Student: A methionine in a loop of the anti-sigma B factor RsbW, from unclassified Actinomycetota, lies against the second helix of a 63-residue minibinder.

The target, RsbW, is: MDDYVKIDIPAKAEFVSLGRLALSGLLRSRGGYSEDALDDLKLALTEACSNSVRHAYDHDEGQVHLEFTVHSDRVTLLIRDEGGGFHEEDDDCPECRGFDGLHLAEGGMGMSIIRAVVDGFDLQKPNGGGTVLILTKHRDL

The starting binder is: DEVKKLVAEAEDMAKKAKTPEDRKELLKLVIEIFEAMKKSGDNNKEILRILRKLAFYALGIPD

Computed backbone of the complex, before any changes:
């Protein structure tokens, strides 16, 4: 029996923590994921959302759409935005900074982190615009 | 063995980090170690835990 959570958050850095809390709560309540796996997923979610925040900086009303699906053997994170999508290039966006002037993704760094900590990675560019990132992590307990 | 040496260097960089530029350099090293471990299939749990903490620190993400 699959559990499913859908959350829409503003595309702003301060709201990414809400997505992390929801993911952690869902997986802790279901069981099957070690603290190491949860930390991997929180890191991946944070980087995925940060990419969406950077690409919505020209618009104050953008959203990031999160869907967490817990299957019997894995969890799938779907991160969707309607902005410009993922970039592996660096940029000079001031609103993309995560910690007092620290740039979180210089070119492909954010994507490299995501790929390093998840088991499945699928990036889609829908015809209507935006980006859909689908991440998979297998249960380890 | 070289991964453990690089991790020790990353930990030292984190202790000495004082500026946002220092944290950017730390993040670059952390990512390089993650990528090397993934390519080689190295799943050392203690090293991965250290790397995650360093990544969270460099990115300014609370634990």
């Amino acid at each position: 029996m699959d559990d499913y959570v859908k959350i829409d958050i503003p595309a702003k850095a301060e709201f990414v923590s809400l997505g992390r809390l929801a993911l952690s709560g869902l997986l802790r309540s279901r069981g099957g994921y070690s603290e190491d796996a949860l930390d991997d997923l929180k890191l991946a979610l944070t980087e995925a959302c940060s990419n969406s925040v950077r690409h919505a900086y020209d618009h104050d009303e953008g959203q990031v759409h999160l869907e967490f699906t817990v299957h019997s053997d894995r969890v799938t994170l779907l991160i969707r935005d309607e902005g410009g999508g993922f970039h592996e290039e660096d940029d000079d966006c001031p609103e993309c900074r995560g910690f007092d002037g620290l740039h979180l993704a210089e070119g492909g760094m954010g994507m490299s982190i995501i790929r390093a900590v998840v088991d499945g990675f699928d990036l889609q560019k829908p015809n209507g615009g935006g980006t859909v990132l689908i991440l998979t992590k297998h249960r380890d307990l | 063995d070289e991964v453990k040496k690089l991790v020790a260097e990353a930990e030292d960089m984190a202790k000495k980090a004082k500026t946002p530029e220092d944290r950017k350099e730390l993040l670059k090293l952390v990512i390089e170690i993650f990528e090397a471990m993934k390519k080689s299939g190295d799943n050392n749990k203690e090293i991965l835990r250290i790397l995650r903490k360093l990544a969270f620190y460099a990115l300014g993400i609370p634990d």

What surrounds that methionine?

Tutor: Target M109 adjoins a nonpolar patch of I113, A116 and V117, covered by binder helix 2. Binder helix 3 meets target L43 and the acidic D36, D39 and D40. All structures and binding effects here come from evaluating computed interfaces, not from measurement.

Student: What does the first step, A58I/L59A, do?

Tutor: Binder A58 grazes target L102, while L59 rests on target E47 and L104. The pair is predicted to impair binding. No reliable pose emerges, so lost leucine packing and crowding by isoleucine are both only possibilities.

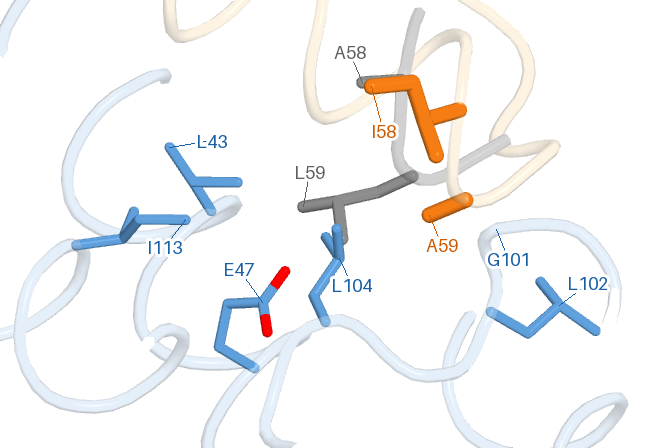
A58I/L59A near target E47, L102 and L104, with old side chains gray, new ones orange and target residues blue. Dashes in these pictures mark polar contacts in a single prediction; the text counts only contacts that most of the models share.

Student: And E25R/I31A, again from the starting design?

Tutor: Binder E25 has no stable partner, and I31 touches target M109 and I113. The modelled interface improves, making this the parent, the design that further substitutions build on. The binder shifts, with both A31 and L27 against target I113. A smaller side chain may let the helix settle, though neither substitution is tested alone.

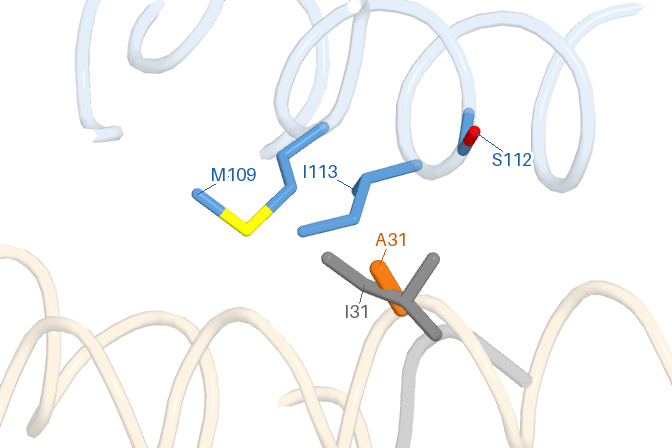
I31A beside target M109, S112 and I113.

Student: What about L27Y, at that new contact with target I113?

Tutor: Computed binding is essentially unchanged, so L27 stays. In a shifted pose, tyrosine keeps I113 and hydrogen-bonds to target E47. That bond may only repay the cost of taking water from both groups.

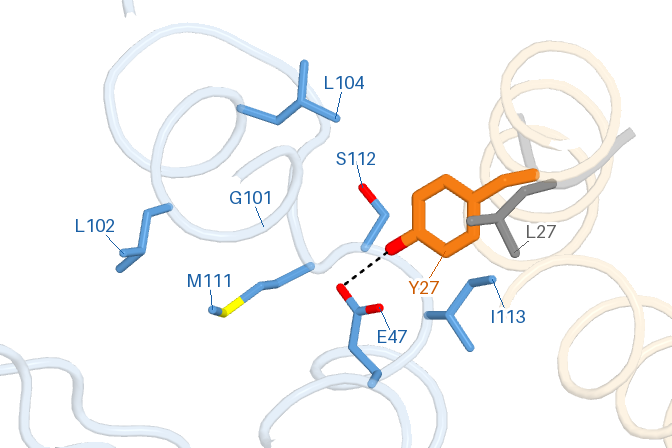
L27Y with target E47 and I113.

Student: Does K38R make a difference?

Tutor: Binder K38 hydrogen-bonds to the backbone of target R115 and touches A116. Arginine is predicted to stabilize the complex and is kept. It retains A116 without that bond, while the pose moves, bringing binder R52 against target D40 and binder F56 against target D39. The benefit may therefore be indirect.

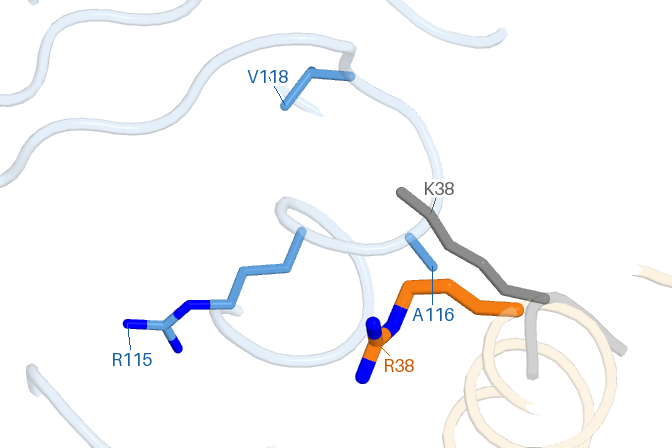
K38R near target R115, A116 and V118.

Student: How does F34M/Y57F fare?

Tutor: Binder F34 sits against target L43, A116 and V117; Y57 makes no lasting target contact. Computed binding goes down. M34 touches target I113 instead, and binder L27 reaches target L102. Poorer coverage of the patch could be responsible, but so could losing the tyrosine hydroxyl.

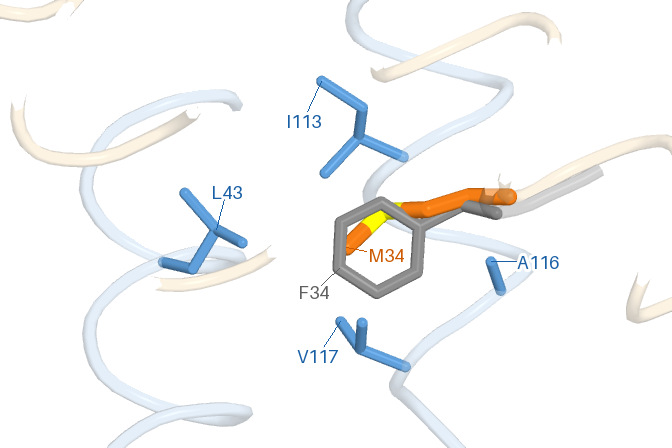
F34M among target L43, I113, A116 and V117.

Student: What happens with A31I/L59E?

Tutor: In the parent, A31 meets target M109 and I113, and L59 meets target E47. This variant is expected to be a much weaker binder, and its placement is uncertain. Glutamate might repel E47, while isoleucine restores bulk close to the target.

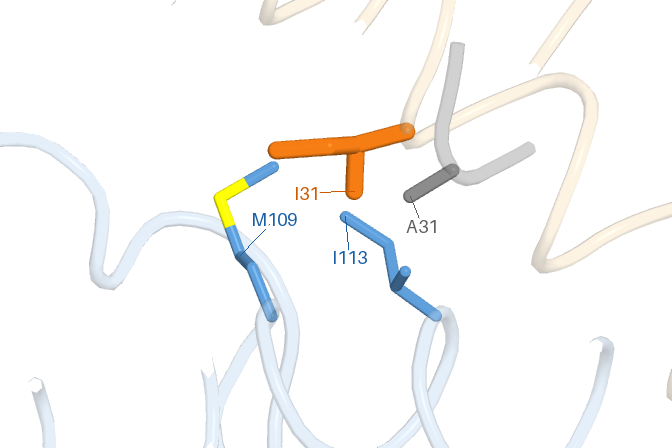
A31I with target M109 and I113.

Student: And K28I alone, where the lysine lies against target M109?

Tutor: The modelled interface deteriorates. Isoleucine touches M109 too, so the contacts don't explain the loss.

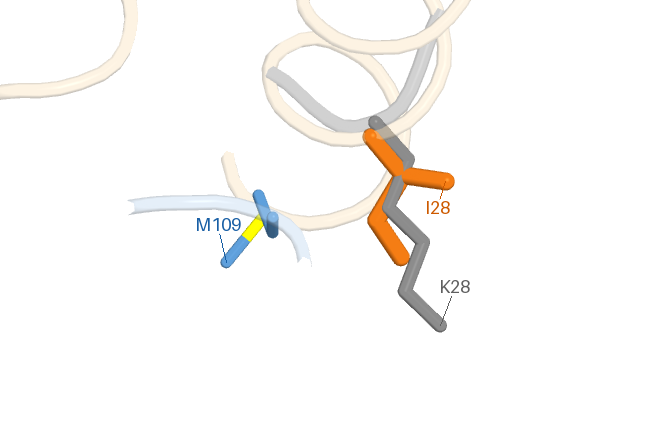
K28I beside target M109.

Student: What does F34M/L59S give?

Tutor: It replaces the ring on target L43, A116 and V117, and the leucine on target E47. Computed binding goes down sharply. M34 meets target I113 and A116, S59 hardly reaches target T46 and E47, and binder R49 loses its packing against target D36. Every step replacing L59 has cost something, suggesting its nonpolar bulk matters, although each included another substitution.

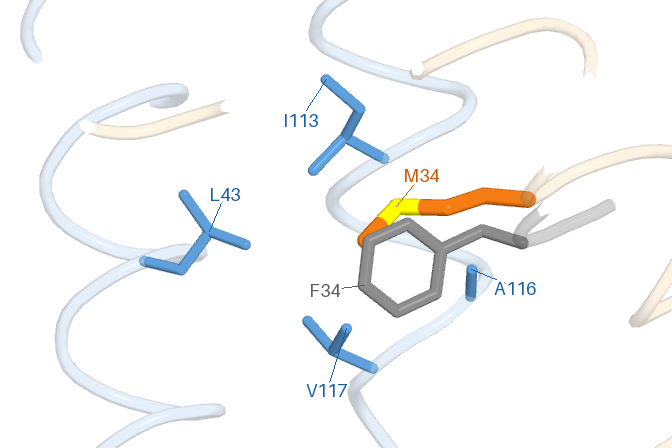
F34M facing target L43, I113, A116 and V117.

Student: What about R52G?

Tutor: Binder R52 lies along target D36, D39 and D40, forming salt bridges with D36 and D40. Glycine is predicted to destabilize the complex severely, leaving no dependable pose. It removes a positive charge from an acidic patch and probably loosens helix 3 as well.

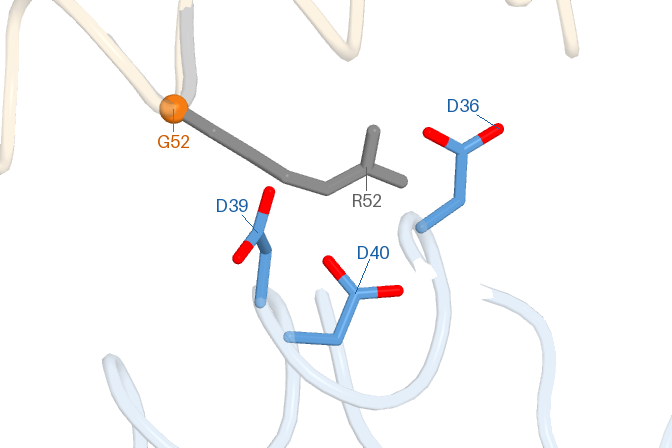
R52G, laid onto the earlier design's pose, with target D36, D39 and D40.

Student: And E32M?

Tutor: Binder E32, on helix 2, has no consistent target contact. Methionine is predicted to improve binding and enters the parent. The pose shifts, and M32 nestles among target C93, C96, L102, H103 and L104, while binder L6 also reaches L102. A flexible nonpolar chain likely suits this largely hydrophobic surface better than a carboxylate.

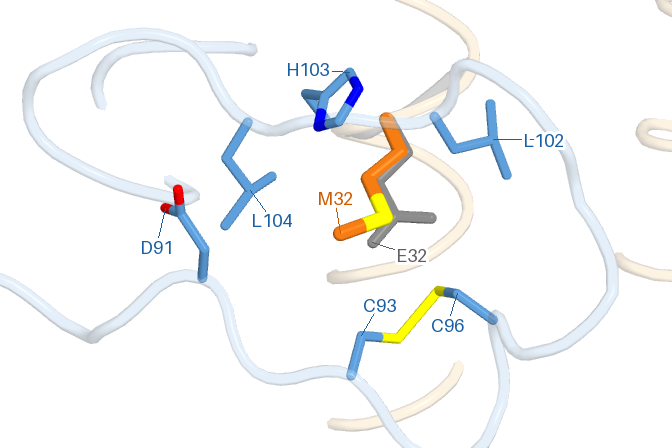
E32M, with the old binder laid onto the new pose, near target C93, C96, L102, H103 and L104.

Student: How does L6K/E21K/K28H/E35L compare?

Tutor: Binder L6 touches target F99 and L102, and E21 has no regular partner. K28 bonds to the backbone of target D92 and touches C93 and M109; E35 rests on target A105. Computed binding goes up, and all four carry forward.

K6 keeps F99 and bonds to the backbone of target E95, K21 remains unengaged, and H28 keeps C93 and M109. L35 meets target L104 and A116, and binder M32 gains F99. Better nonpolar packing is plausible, but no single substitution can take the credit.

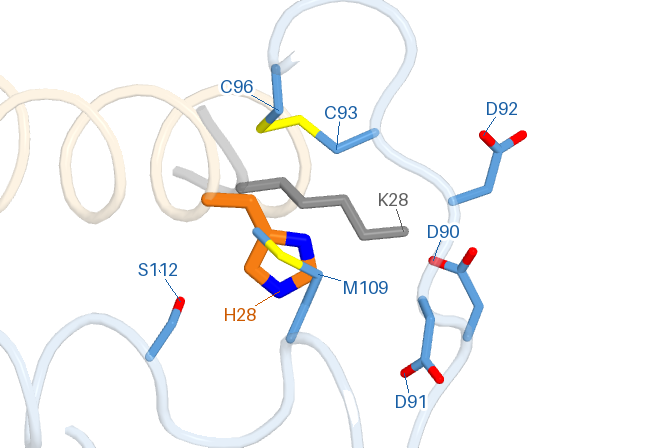
K28H near target D92, C93 and M109.

Student: What follows from K24R/L29Y?

Tutor: Binder K24 only brushes target D90, and L29 lies on target E95 and C96. The modelled interface improves, giving a new parent. R24 forms salt bridges with target E47 and D91, despite the target's positive R54 nearby. Y29 keeps the leucine's partners and adds target F99. Binder H28 gains hydrogen bonds to target D91 and S112, though K6 loses its backbone bond. Charge pairing and aromatic packing may both contribute.

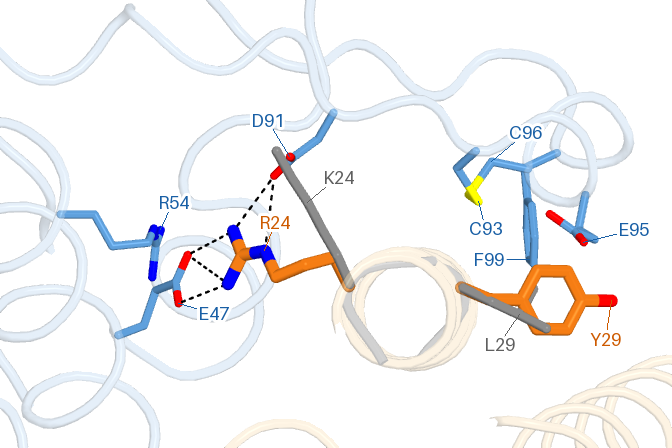
K24R/L29Y with target E47, R54, D91, E95, C96 and F99.

Student: Then what of H28I/F34M?

Tutor: Besides those bonds, binder H28 bonds to the backbone of target M109 and lies against D91, C93 and M109. F34 now covers target I113, A116 and V117. Computed binding holds about level, and the parent stands. I28 keeps the packing without the bonds, and M34 keeps A116 and V117. New contacts, including binder R25 bonding to the backbone of target D92, may compensate.

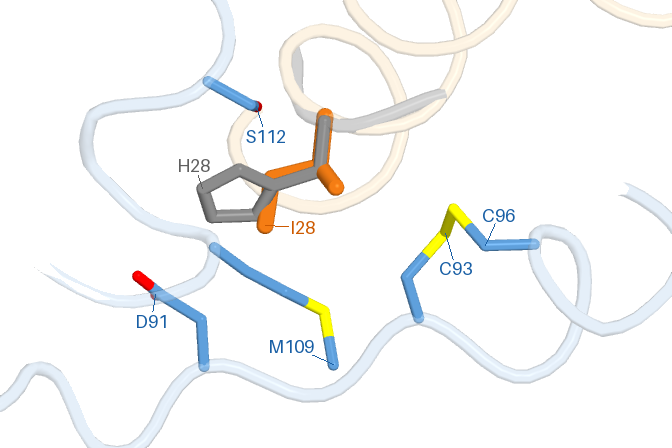
H28I among target D91, C93, M109 and S112.

Student: How about A31N/R52K?

Tutor: Binder A31 sits against target S112 and I113, while R52 pairs with target D36 and D40 and touches L43. The step is predicted to impair binding. N31 hydrogen-bonds to target E47 and the backbone of G110, S112 and I113, but K52 loses D36, and binder R24 loses its bridge to E47. The added bonds apparently fail to offset the disruption.

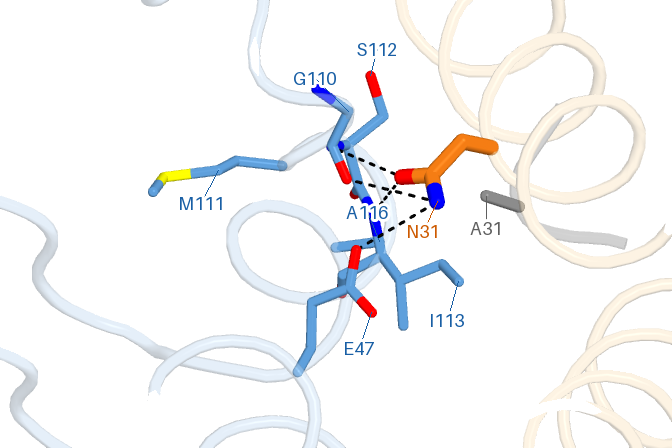
A31N near target E47, G110, S112 and I113.

Student: And R24E/M32I/R38K/F56L?

Tutor: Binder R24 bridges target E47 and D91, and M32 touches target C96, F99, L102 and M109. R38 bonds to the target backbone at R115, A116 and V118 and pairs with D119; F56 covers target D39, K42 and L43. The result is expected to be a weaker binder.

E24 puts a negative charge near D91. On the target side, I32 loses C96, K38 loses A116 and D119, and L56 loses K42. Any of these could contribute.

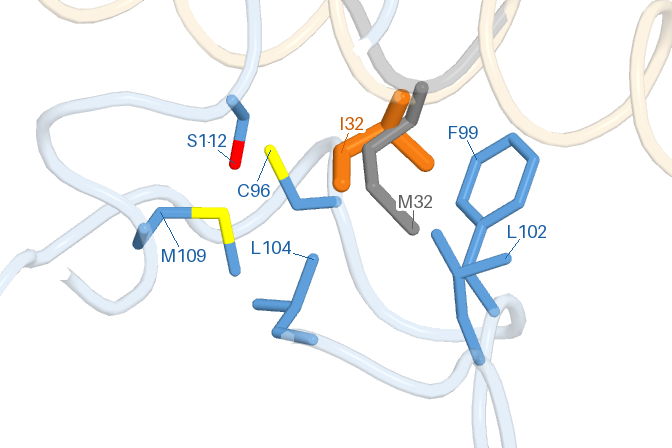
M32I with target C96, F99, L102 and M109.

Student: What does K6R/A55L do?

Tutor: Binder K6 touches target F99, and A55 touches target L43. The modelled interface deteriorates. Both contacts survive, R6 bonds to the backbone of target G98, and L55 reaches target I113, yet binder M32 loses target M109. The extra bulk may disturb the fit nearby.

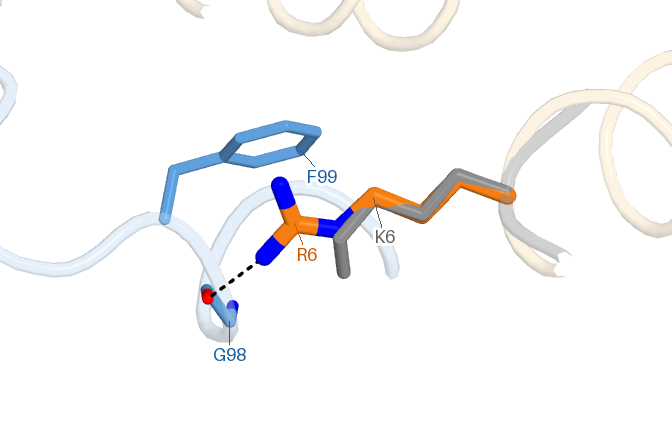
K6R beside target G98 and F99.

Student: What about R24Y, at the arginine paired with target E47 and D91?

Tutor: It is predicted to destabilize the complex. Tyrosine merely skims target E89, M109 and G110; both salt bridges vanish, and binder H28 loses D91. This lone substitution supports a role for positive charge here.

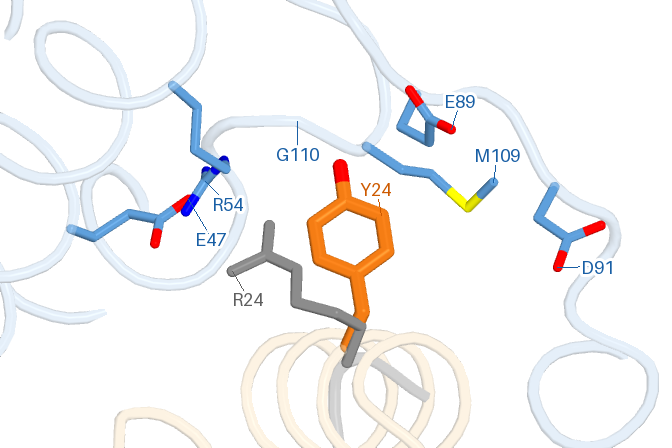
R24Y near target E47, E89, D91, M109 and G110.

Student: And F34I, where the ring covers target I113, A116 and V117?

Tutor: Predicted binding is about the same, so F34 stays. Isoleucine retains only A116, while binder L35 gains target L102. In this parent, the ring seems dispensable.

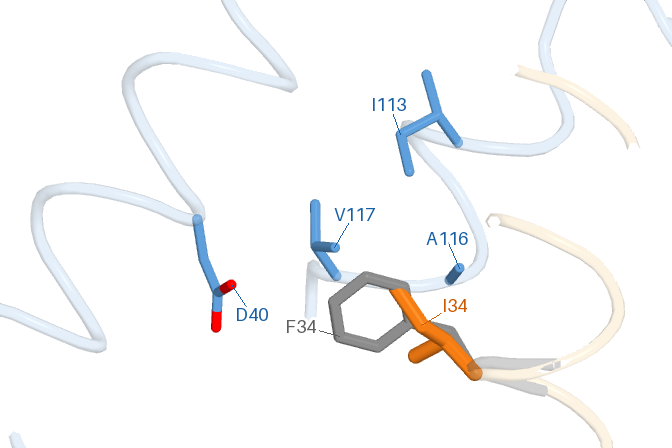
F34I with target I113, A116 and V117.

Student: Which design comes out best overall?

Tutor: The parent carrying L6K/E21K/K24R/E25R/K28H/L29Y/I31A/E32M/E35L/K38R. Its interface is modelled with confidence, and it is expected to be a much stronger binder than the starting design.

Its sequence is: DEVKKKVAEAEDMAKKAKTPKDRRRLLHYVAMIFLAMRKSGDNNKEILRILRKLAFYALGIPD

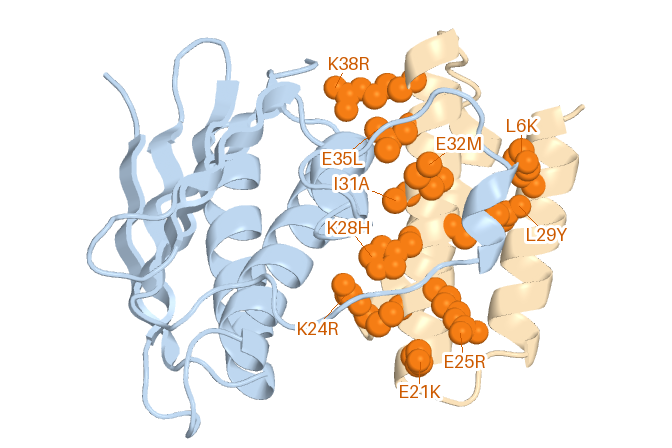
The whole final complex, with the target pale blue, the binder pale orange and side chains that differ from the start as orange spheres.

Student: So what does this target want from a binder?

Tutor: The predictions favor arginines facing its acidic groups: binder R52 at target D36 and D40, supported by R49 at D36; binder R24 at target E47 and D91; and binder R38 at target D119 and the nearby backbone. They also favor nonpolar coverage of target C96, F99 and L102, most clearly through methionine at binder position 32, with Y29 alongside.

Small residues at binder positions 31 and 55 and leucine at 59 appear preferable, though that evidence comes from combined substitutions. Position 34 can accept other hydrophobic side chains in the final design. The predictions argue against removing the positive charge at 24 or 52, making 59 small or acidic, and adding bulk or hydrogen bonds at the expense of existing contacts.